Mutations in a minibinder against inosose dehydratase

The target is inosose dehydratase from Pseudomonadota, possibly a single domain of it.

Target sequence: MLADRSVEAELEAVREHAQLLRQLGAKVMVYGECGQLPGETPLDEPISLSAALSRVSLAAYCHKLNTFADLLLRDYDLQLAYHHHLMMLVEHDDELERFLSHTHDNVGLAFDTGHAFVAGVEIPRVLHKYGHRIRHLHLKDVRPQVLGRLYRENLSFNEAVRAGLFTIPGDGCIDYAPILDFVRDSDYRGWLIIEAEQDPAMAPPLATASRAYAWLAHHLSSPSSSEEYAS

Starting binder sequence: LKLRLLKLTPEEKKLIRKTYKRLFKKLPYFEYEVTAGEISDDENIDLSDYLQPSFSPGTTTEDDFDTDIPKNWALSIKVE

Structure prediction before any mutation:
Amino acid sequence: MLADRSVEAELEAVREHAQLLRQLGAKVMVYGECGQLPGETPLDEPISLSAALSRVSLAAYCHKLNTFADLLLRDYDLQLAYHHHLMMLVEHDDELERFLSHTHDNVGLAFDTGHAFVAGVEIPRVLHKYGHRIRHLHLKDVRPQVLGRLYRENLSFNEAVRAGLFTIPGDGCIDYAPILDFVRDSDYRGWLIIEAEQDPAMAPPLATASRAYAWLAHHLSSPSSSEEYAS
Amino acid sequence: LKLRLLKLTPEEKKLIRKTYKRLFKKLPYFEYEVTAGEISDDENIDLSDYLQPSFSPGTTTEDDFDTDIPKNWALSIKVE
């Protein structure tokens, strides 16, 4: 990936993906450095082997990513949205802060509430300080019982996911009030992505998606107290 | 605020699945995601047509791209 290639070589490597997105009229390319994962099956490795073992300078990577994002806009009219992730190059609160401070505005953030919460990212601070950098949103929630097991038992990411680490918004322990406020009150006019990273036997896809949509629609359609007086 | 659901045609979904299956063979830990510009205000609460294929790095297999509602799914919602 970009960490191991020139910007020109990575542009060629993503050509088929970028052409698909253009053909379908998409405006956002979700991108993330997964080439620095530890081991042969990195998401099956213990959580203690986090991206802190990465051999890539984050500052040097961000410099290449700035150029890559500019060229994706120029050549494909695609907004890069960088997806931070557990066990990957940009994972923890300090890494995300450095990432955002070393990248320019053409590098958008794909902010994932589940990955952020598990990694100890201060979600309200990111929304307040870097909300203008957010170009894509993944909305997940976290089951605290499984989160406790993840670190206590040194589970892998995939083991924790199979045990029910992630769930839909409202079913976990994330304080969603700042996230809902950001969507209602900011300039954000992008995508909200609800992803199933759950056992379908325990979380049937259609029923789970319907509950998630209903919850989100309820909490985002409510008027503010100021709108109450206006109508 | 208005929430609108992404709905892809059967032809668009087929193209995505074929392309992603090919790309997944080259880079199995990458998250491939499509958010197209066309959306529906359909008041129908049956979300079966709005679930998109998604994959989790490390757990997705090639066979997961061969179904309309895979084990891993996404619901894509546009904020206006």

All structures and binding effects described here are predicted by computation, not measured in a laboratory.

With Thr19→Tyr + Ile77→Val in place, predicted binding is about the same as for the starting design, which remains the reference. On the binder's helix, Tyr19 keeps target Glu16 and Leu20 and adds His17, but binder Leu23 loses Glu16 and His17. On the second strand, Val77 trades target Ile194 for Leu216. The gains and losses may cancel.

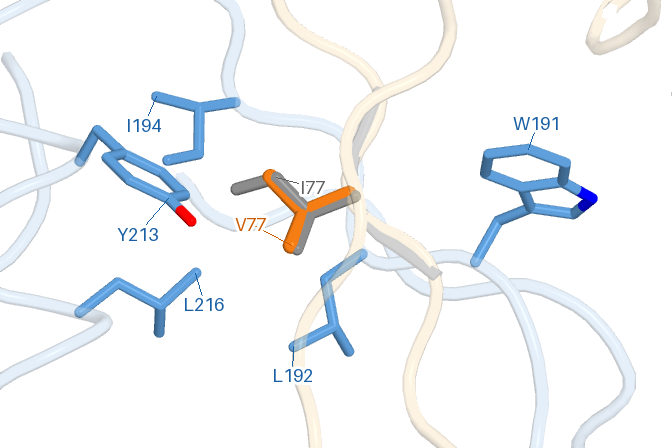
Ile77→Val near target Ile194, Tyr213 and Leu216, with the old side chain gray, the new one orange and target residues blue. Throughout, dashed lines are the polar contacts of just the one model drawn; the description keeps to bonds found in a majority of the models.

Against the reference, Ile39→Ala + Glu80→Arg is predicted to bind better, and both mutations are kept. In a binder loop, Ala39 rests on target Trp191 as isoleucine did, so bulk seems unnecessary there. The binder's terminal Glu80 only grazed target Arg189, and Arg80 has no lasting partner. These contacts do not explain the gain.

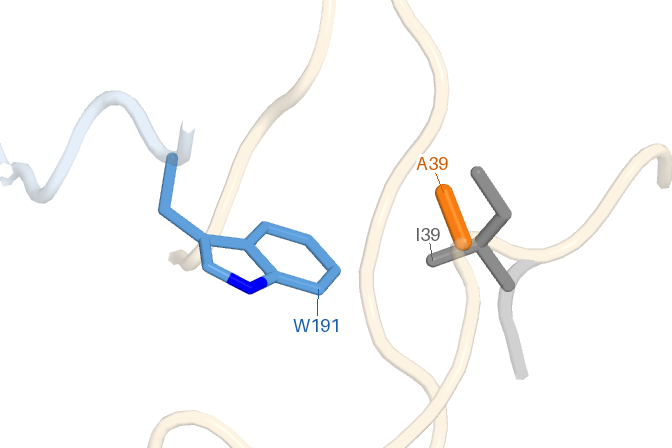
Ile39→Ala beside target Trp191.

Introduce Leu47→Arg + Ile77→Phe and modelled binding declines. Binder loop residue 47 still lies against target Ser210 and Tyr213, while Phe77 adds target Tyr213 and Leu216. A charge may suit this helix face poorly, or the larger ring may crowd it.

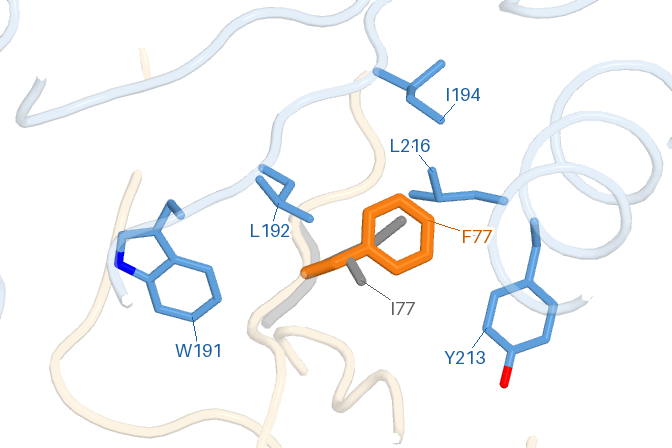
Ile77→Phe among target Leu192, Ile194, Tyr213 and Leu216.

The computed grip of the Ala36→Phe + Ser54→Asn mutant loosens. Both sites are in binder loops. Phe36 settles on target Leu24 and Ala26, which alanine hardly reached, and Asn54 preserves the hydrogen bond to target Glu195. Binder Leu27 loses target Met1 and Cys34, so the cost may lie away from the mutated sites.

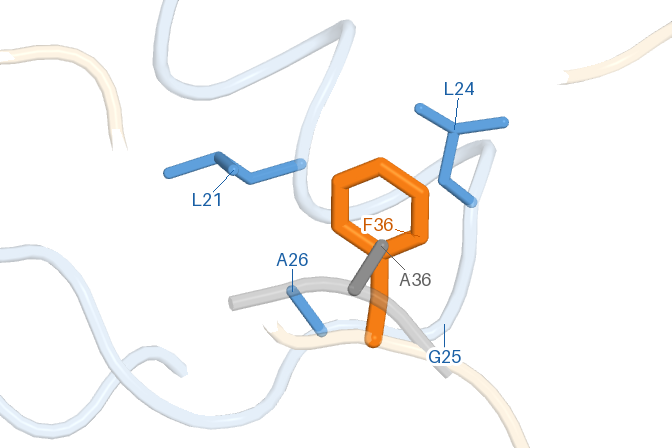
Ala36→Phe near target Leu21, Leu24 and Ala26.

The binder receives Tyr29→Phe + Leu51→Ala, and the predicted outcome is a decline. Phe29 holds target Cys34 and Pro42 but lets go of Leu37 and Leu43. Ala51 no longer reaches target Pro205 and Leu206. Both loop positions give up hydrophobic packing, and either loss could be responsible.

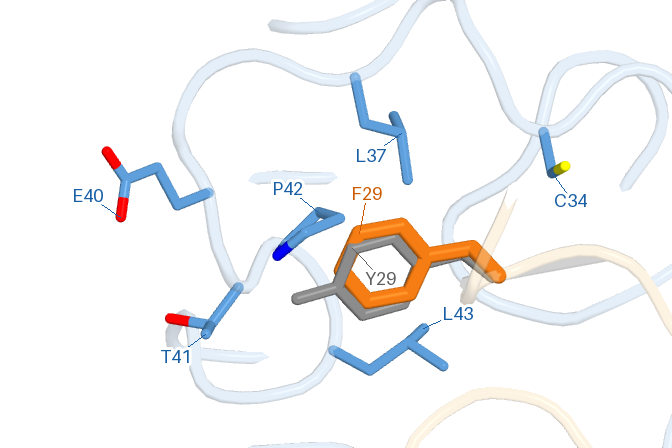
Tyr29→Phe near target Cys34, Leu37, Pro42 and Leu43.

Given Leu5→Pro + Leu27→Gln, binding is expected to improve, and this mutant becomes the reference. Pro5, in the first strand, stays on target Tyr213, while loop residue Gln27 keeps target Cys34 and loses Met1. Binder Leu1 gains a backbone hydrogen bond with target Leu220, and binder Leu75 and Ile77 pick up target Tyr213. The benefit may come from better seating of the strands against that target helix.

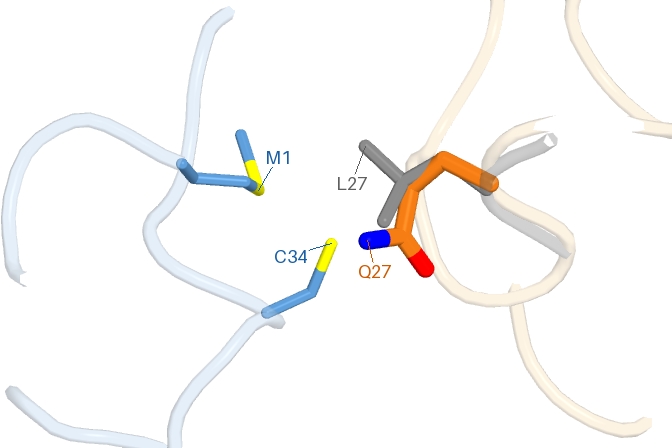
Leu27→Gln beside target Met1 and Cys34.

With Leu23→Ile + Tyr29→Trp in place, predicted binding is weaker than for the reference. On the binder's helix, Ile23 retains target Glu16 and His17. Trp29 only skims the target loop where tyrosine lay against Cys34, Leu37, Pro42 and Leu43, which suggests that the larger ring fits poorly.

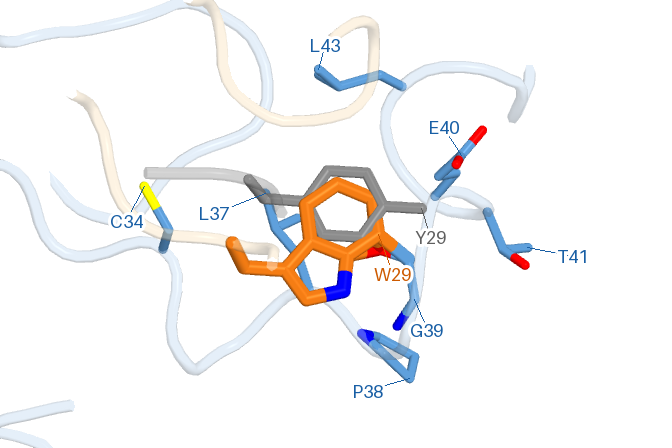
Tyr29→Trp near target Cys34, Leu37 and Leu43.

Compared with the reference, Leu15→Phe + Thr35→Arg is predicted to bind worse. Helix residue Phe15 extends from target Leu20 to Gln23 and Leu24. Loop residue Arg35 stays on target Trp191 and swaps His136 for Ile193. Nearby, binder Glu31 and Gly37 lose hydrogen bonds to target His83 and Gly25, so the long, charged arginine may unsettle the loop.

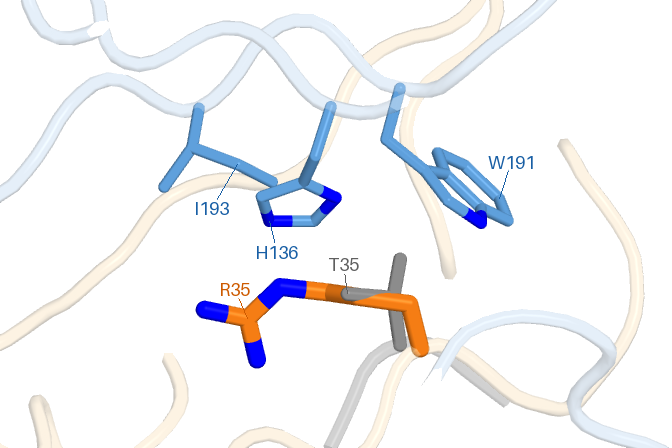
Thr35→Arg near target His136, Trp191 and Ile193.

Introducing Leu3→Val + Leu47→Gln brings a decline in modelled binding. In the first strand, Val3 exchanges target Leu216 for Leu220. Gln47 gives up target Ser210 and Tyr213 and merely brushes Leu206. Losing leucine's nonpolar cover over the target tyrosine is a plausible cause, though Val3 may contribute.

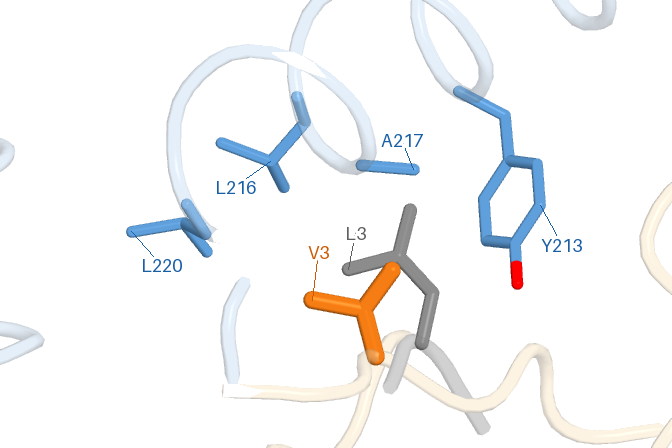
Leu3→Val near target Tyr213, Leu216, Ala217 and Leu220.

The computed grip of the Phe30→Arg + Glu31→Met + Thr35→Ile mutant tightens, making it the reference. All three sites share a binder loop. Arg30 gives up packing against target His17, Tyr31 and Cys34 but forms a salt bridge with target Glu10, despite the target's nearby Arg5.

Binder Glu31 had a hydrogen bond to target His83 but sat near the like-charged Glu195. Met31 removes that charge and nestles among target Tyr31, Gly32, Cys34, His83 and Met88. Binder residue 35 moves from target His136 and Trp191 to the nonpolar Leu21, Ala26 and Val28, natural partners for isoleucine. Any of the three mutations could account for the gain.

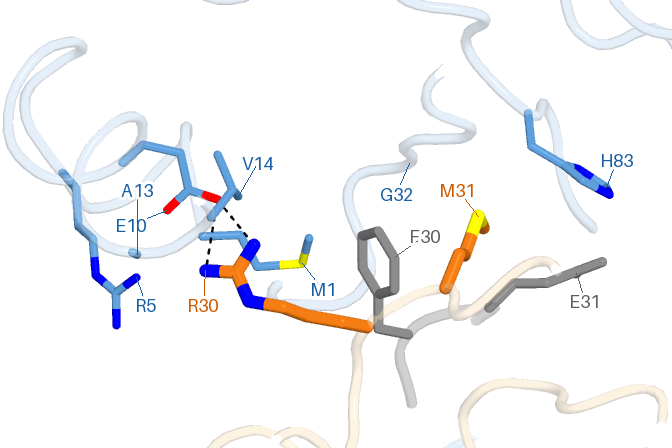
Phe30→Arg + Glu31→Met near target Met1, Arg5, Glu10, Gly32 and His83.

The binder takes on Glu12→Asp + Arg22→Ala + Arg30→Lys, and predicted binding declines. Asp12 still touches target Leu24, and Lys30 preserves the salt bridge with target Glu10. Ala22 removes the salt bridge from the binder's helix to target Glu16, the most obvious loss, although it is not tested alone.

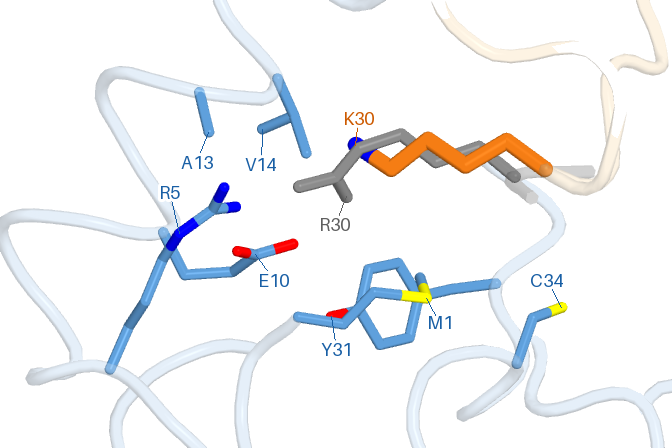
Arg30→Lys near target Met1, Arg5 and Glu10.

Given Glu33→Asn + Ser54→Asn + Val79→Gln, binding is expected to be greatly diminished. Binder loop residue Glu33 made hydrogen bonds to target His136 and His138, whereas Asn33 turns to target His17 and the backbone of Val28 and Val30. Asn54 lacks serine's hydrogen bond to target Glu195, and strand residue Gln79 stays on target Val183. The histidine pair may need a carboxylate, but the other mutations could share the blame.

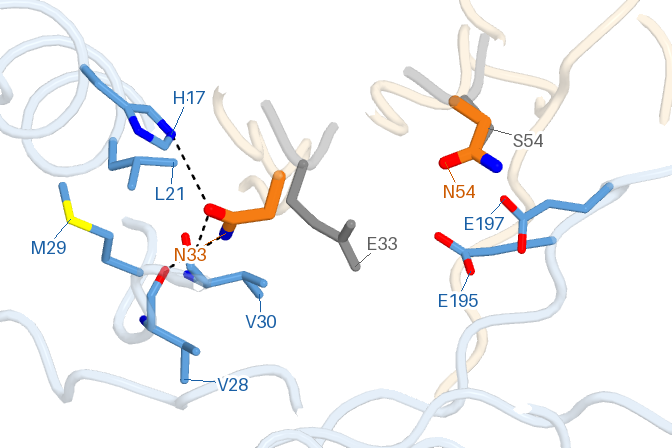
Glu33→Asn + Ser54→Asn near target His17, Val28, Val30 and Glu195.

With Tyr29→Met + Ser76→Gly in place, modelled binding is weaker. Met29 touches target Pro42 as tyrosine did. Gly76 loses serine's contact with target Trp191, and glycine's flexibility may also weaken the binder's second strand. Binder Ile35 leaves its nonpolar patch for target Trp191.

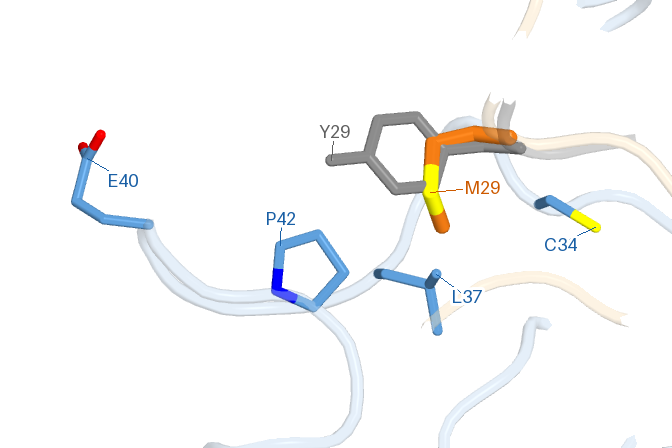
Tyr29→Met near target Cys34, Leu37 and Pro42.

Against the reference, Tyr29→Phe + Ala36→Pro + Glu38→Gln is predicted to bind worse. Here Phe29 adds target Cys34, Leu37 and Leu43, while binder residue 38 stays at the margin of the interface. Pro36 meets target Leu24 but loses alanine's backbone hydrogen bond to Trp191. Binder Ile35 slips off target Leu21 and Ala26, perhaps because proline constrains the loop.

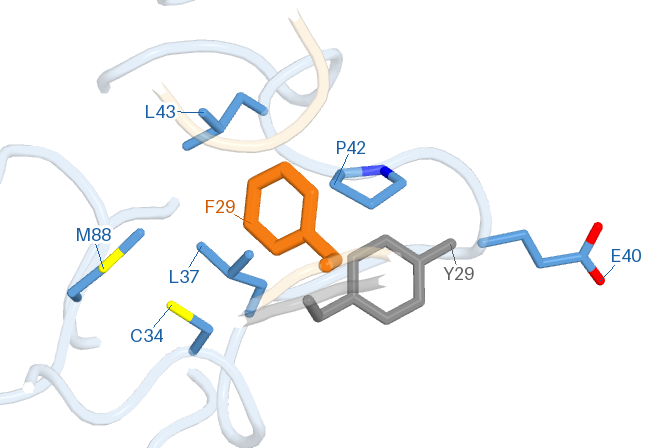
Tyr29→Phe near target Cys34, Leu37, Pro42 and Leu43.

Introduce Leu3→Phe + Ala36→Val and predicted binding falls steeply. Phe3 loses target Tyr213 and Leu216 while gaining Leu220. Val36 leans on target Leu24 and Ala26 and lacks the backbone hydrogen bond to Trp191, and binder Ile35 again leaves target Leu21 and Ala26. Disturbing two separate patches may explain the size of the drop.

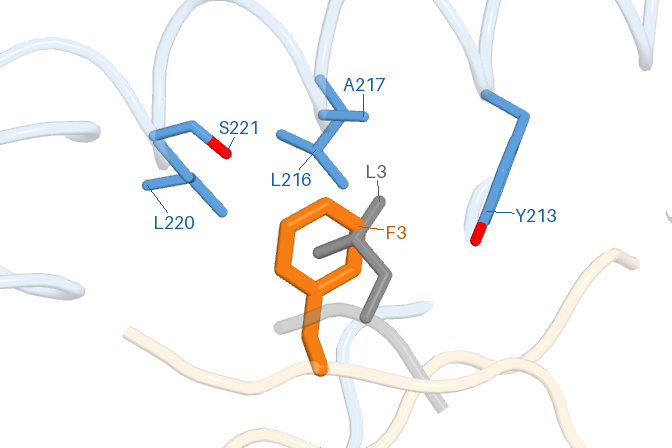
Leu3→Phe near target Tyr213, Leu216, Ala217 and Leu220.

The best design carries Leu5→Pro + Leu27→Gln + Phe30→Arg + Glu31→Met + Thr35→Ile + Ile39→Ala + Glu80→Arg. It is predicted to bind far better than the starting design, and its interface is modelled with confidence.

Final binder sequence: LKLRPLKLTPEEKKLIRKTYKRLFKKQPYRMYEVIAGEASDDENIDLSDYLQPSFSPGTTTEDDFDTDIPKNWALSIKVR

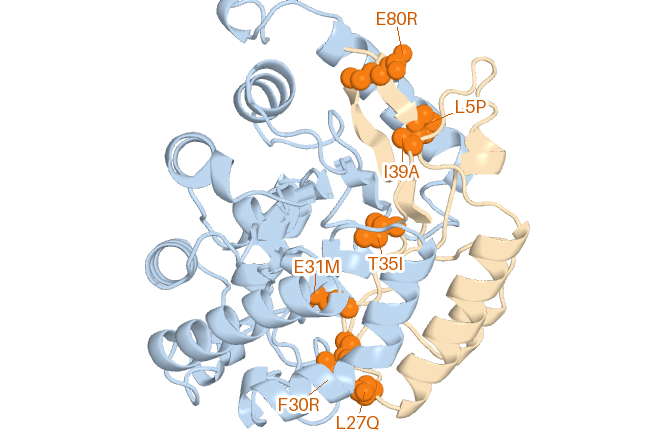
The final complex, with the target pale blue, the binder pale orange and the side chains that differ from the start as orange spheres.

Because every mutant combines mutations, the preferences of single positions are inferences. The predictions favor a binder strand paired with the backbone of target Leu192, Ile194 and Ala196, through hydrophobic binder residues Ile77, Leu75 and Trp73. They also favor leucines at binder positions 3 and 47 against target Tyr213, and at 51 against target Pro205.

In the loop after the binder's helix, the favored set is Arg30 for target Glu10, an uncharged Met31 by target His83 and Met88, Glu33 for target His136 and His138, and a nonpolar Ile35 on target Leu21. Binder Arg22 adds a salt bridge to target Glu16, and a small Ala36 appears to suit the loop.

The predictions argue against polar or charged residues at binder position 47, larger residues or proline at 36, asparagine at 33 or 54, and glycine at 76. Binder Tyr29 also seems worth keeping, since every mutant that replaces it is predicted to bind less well.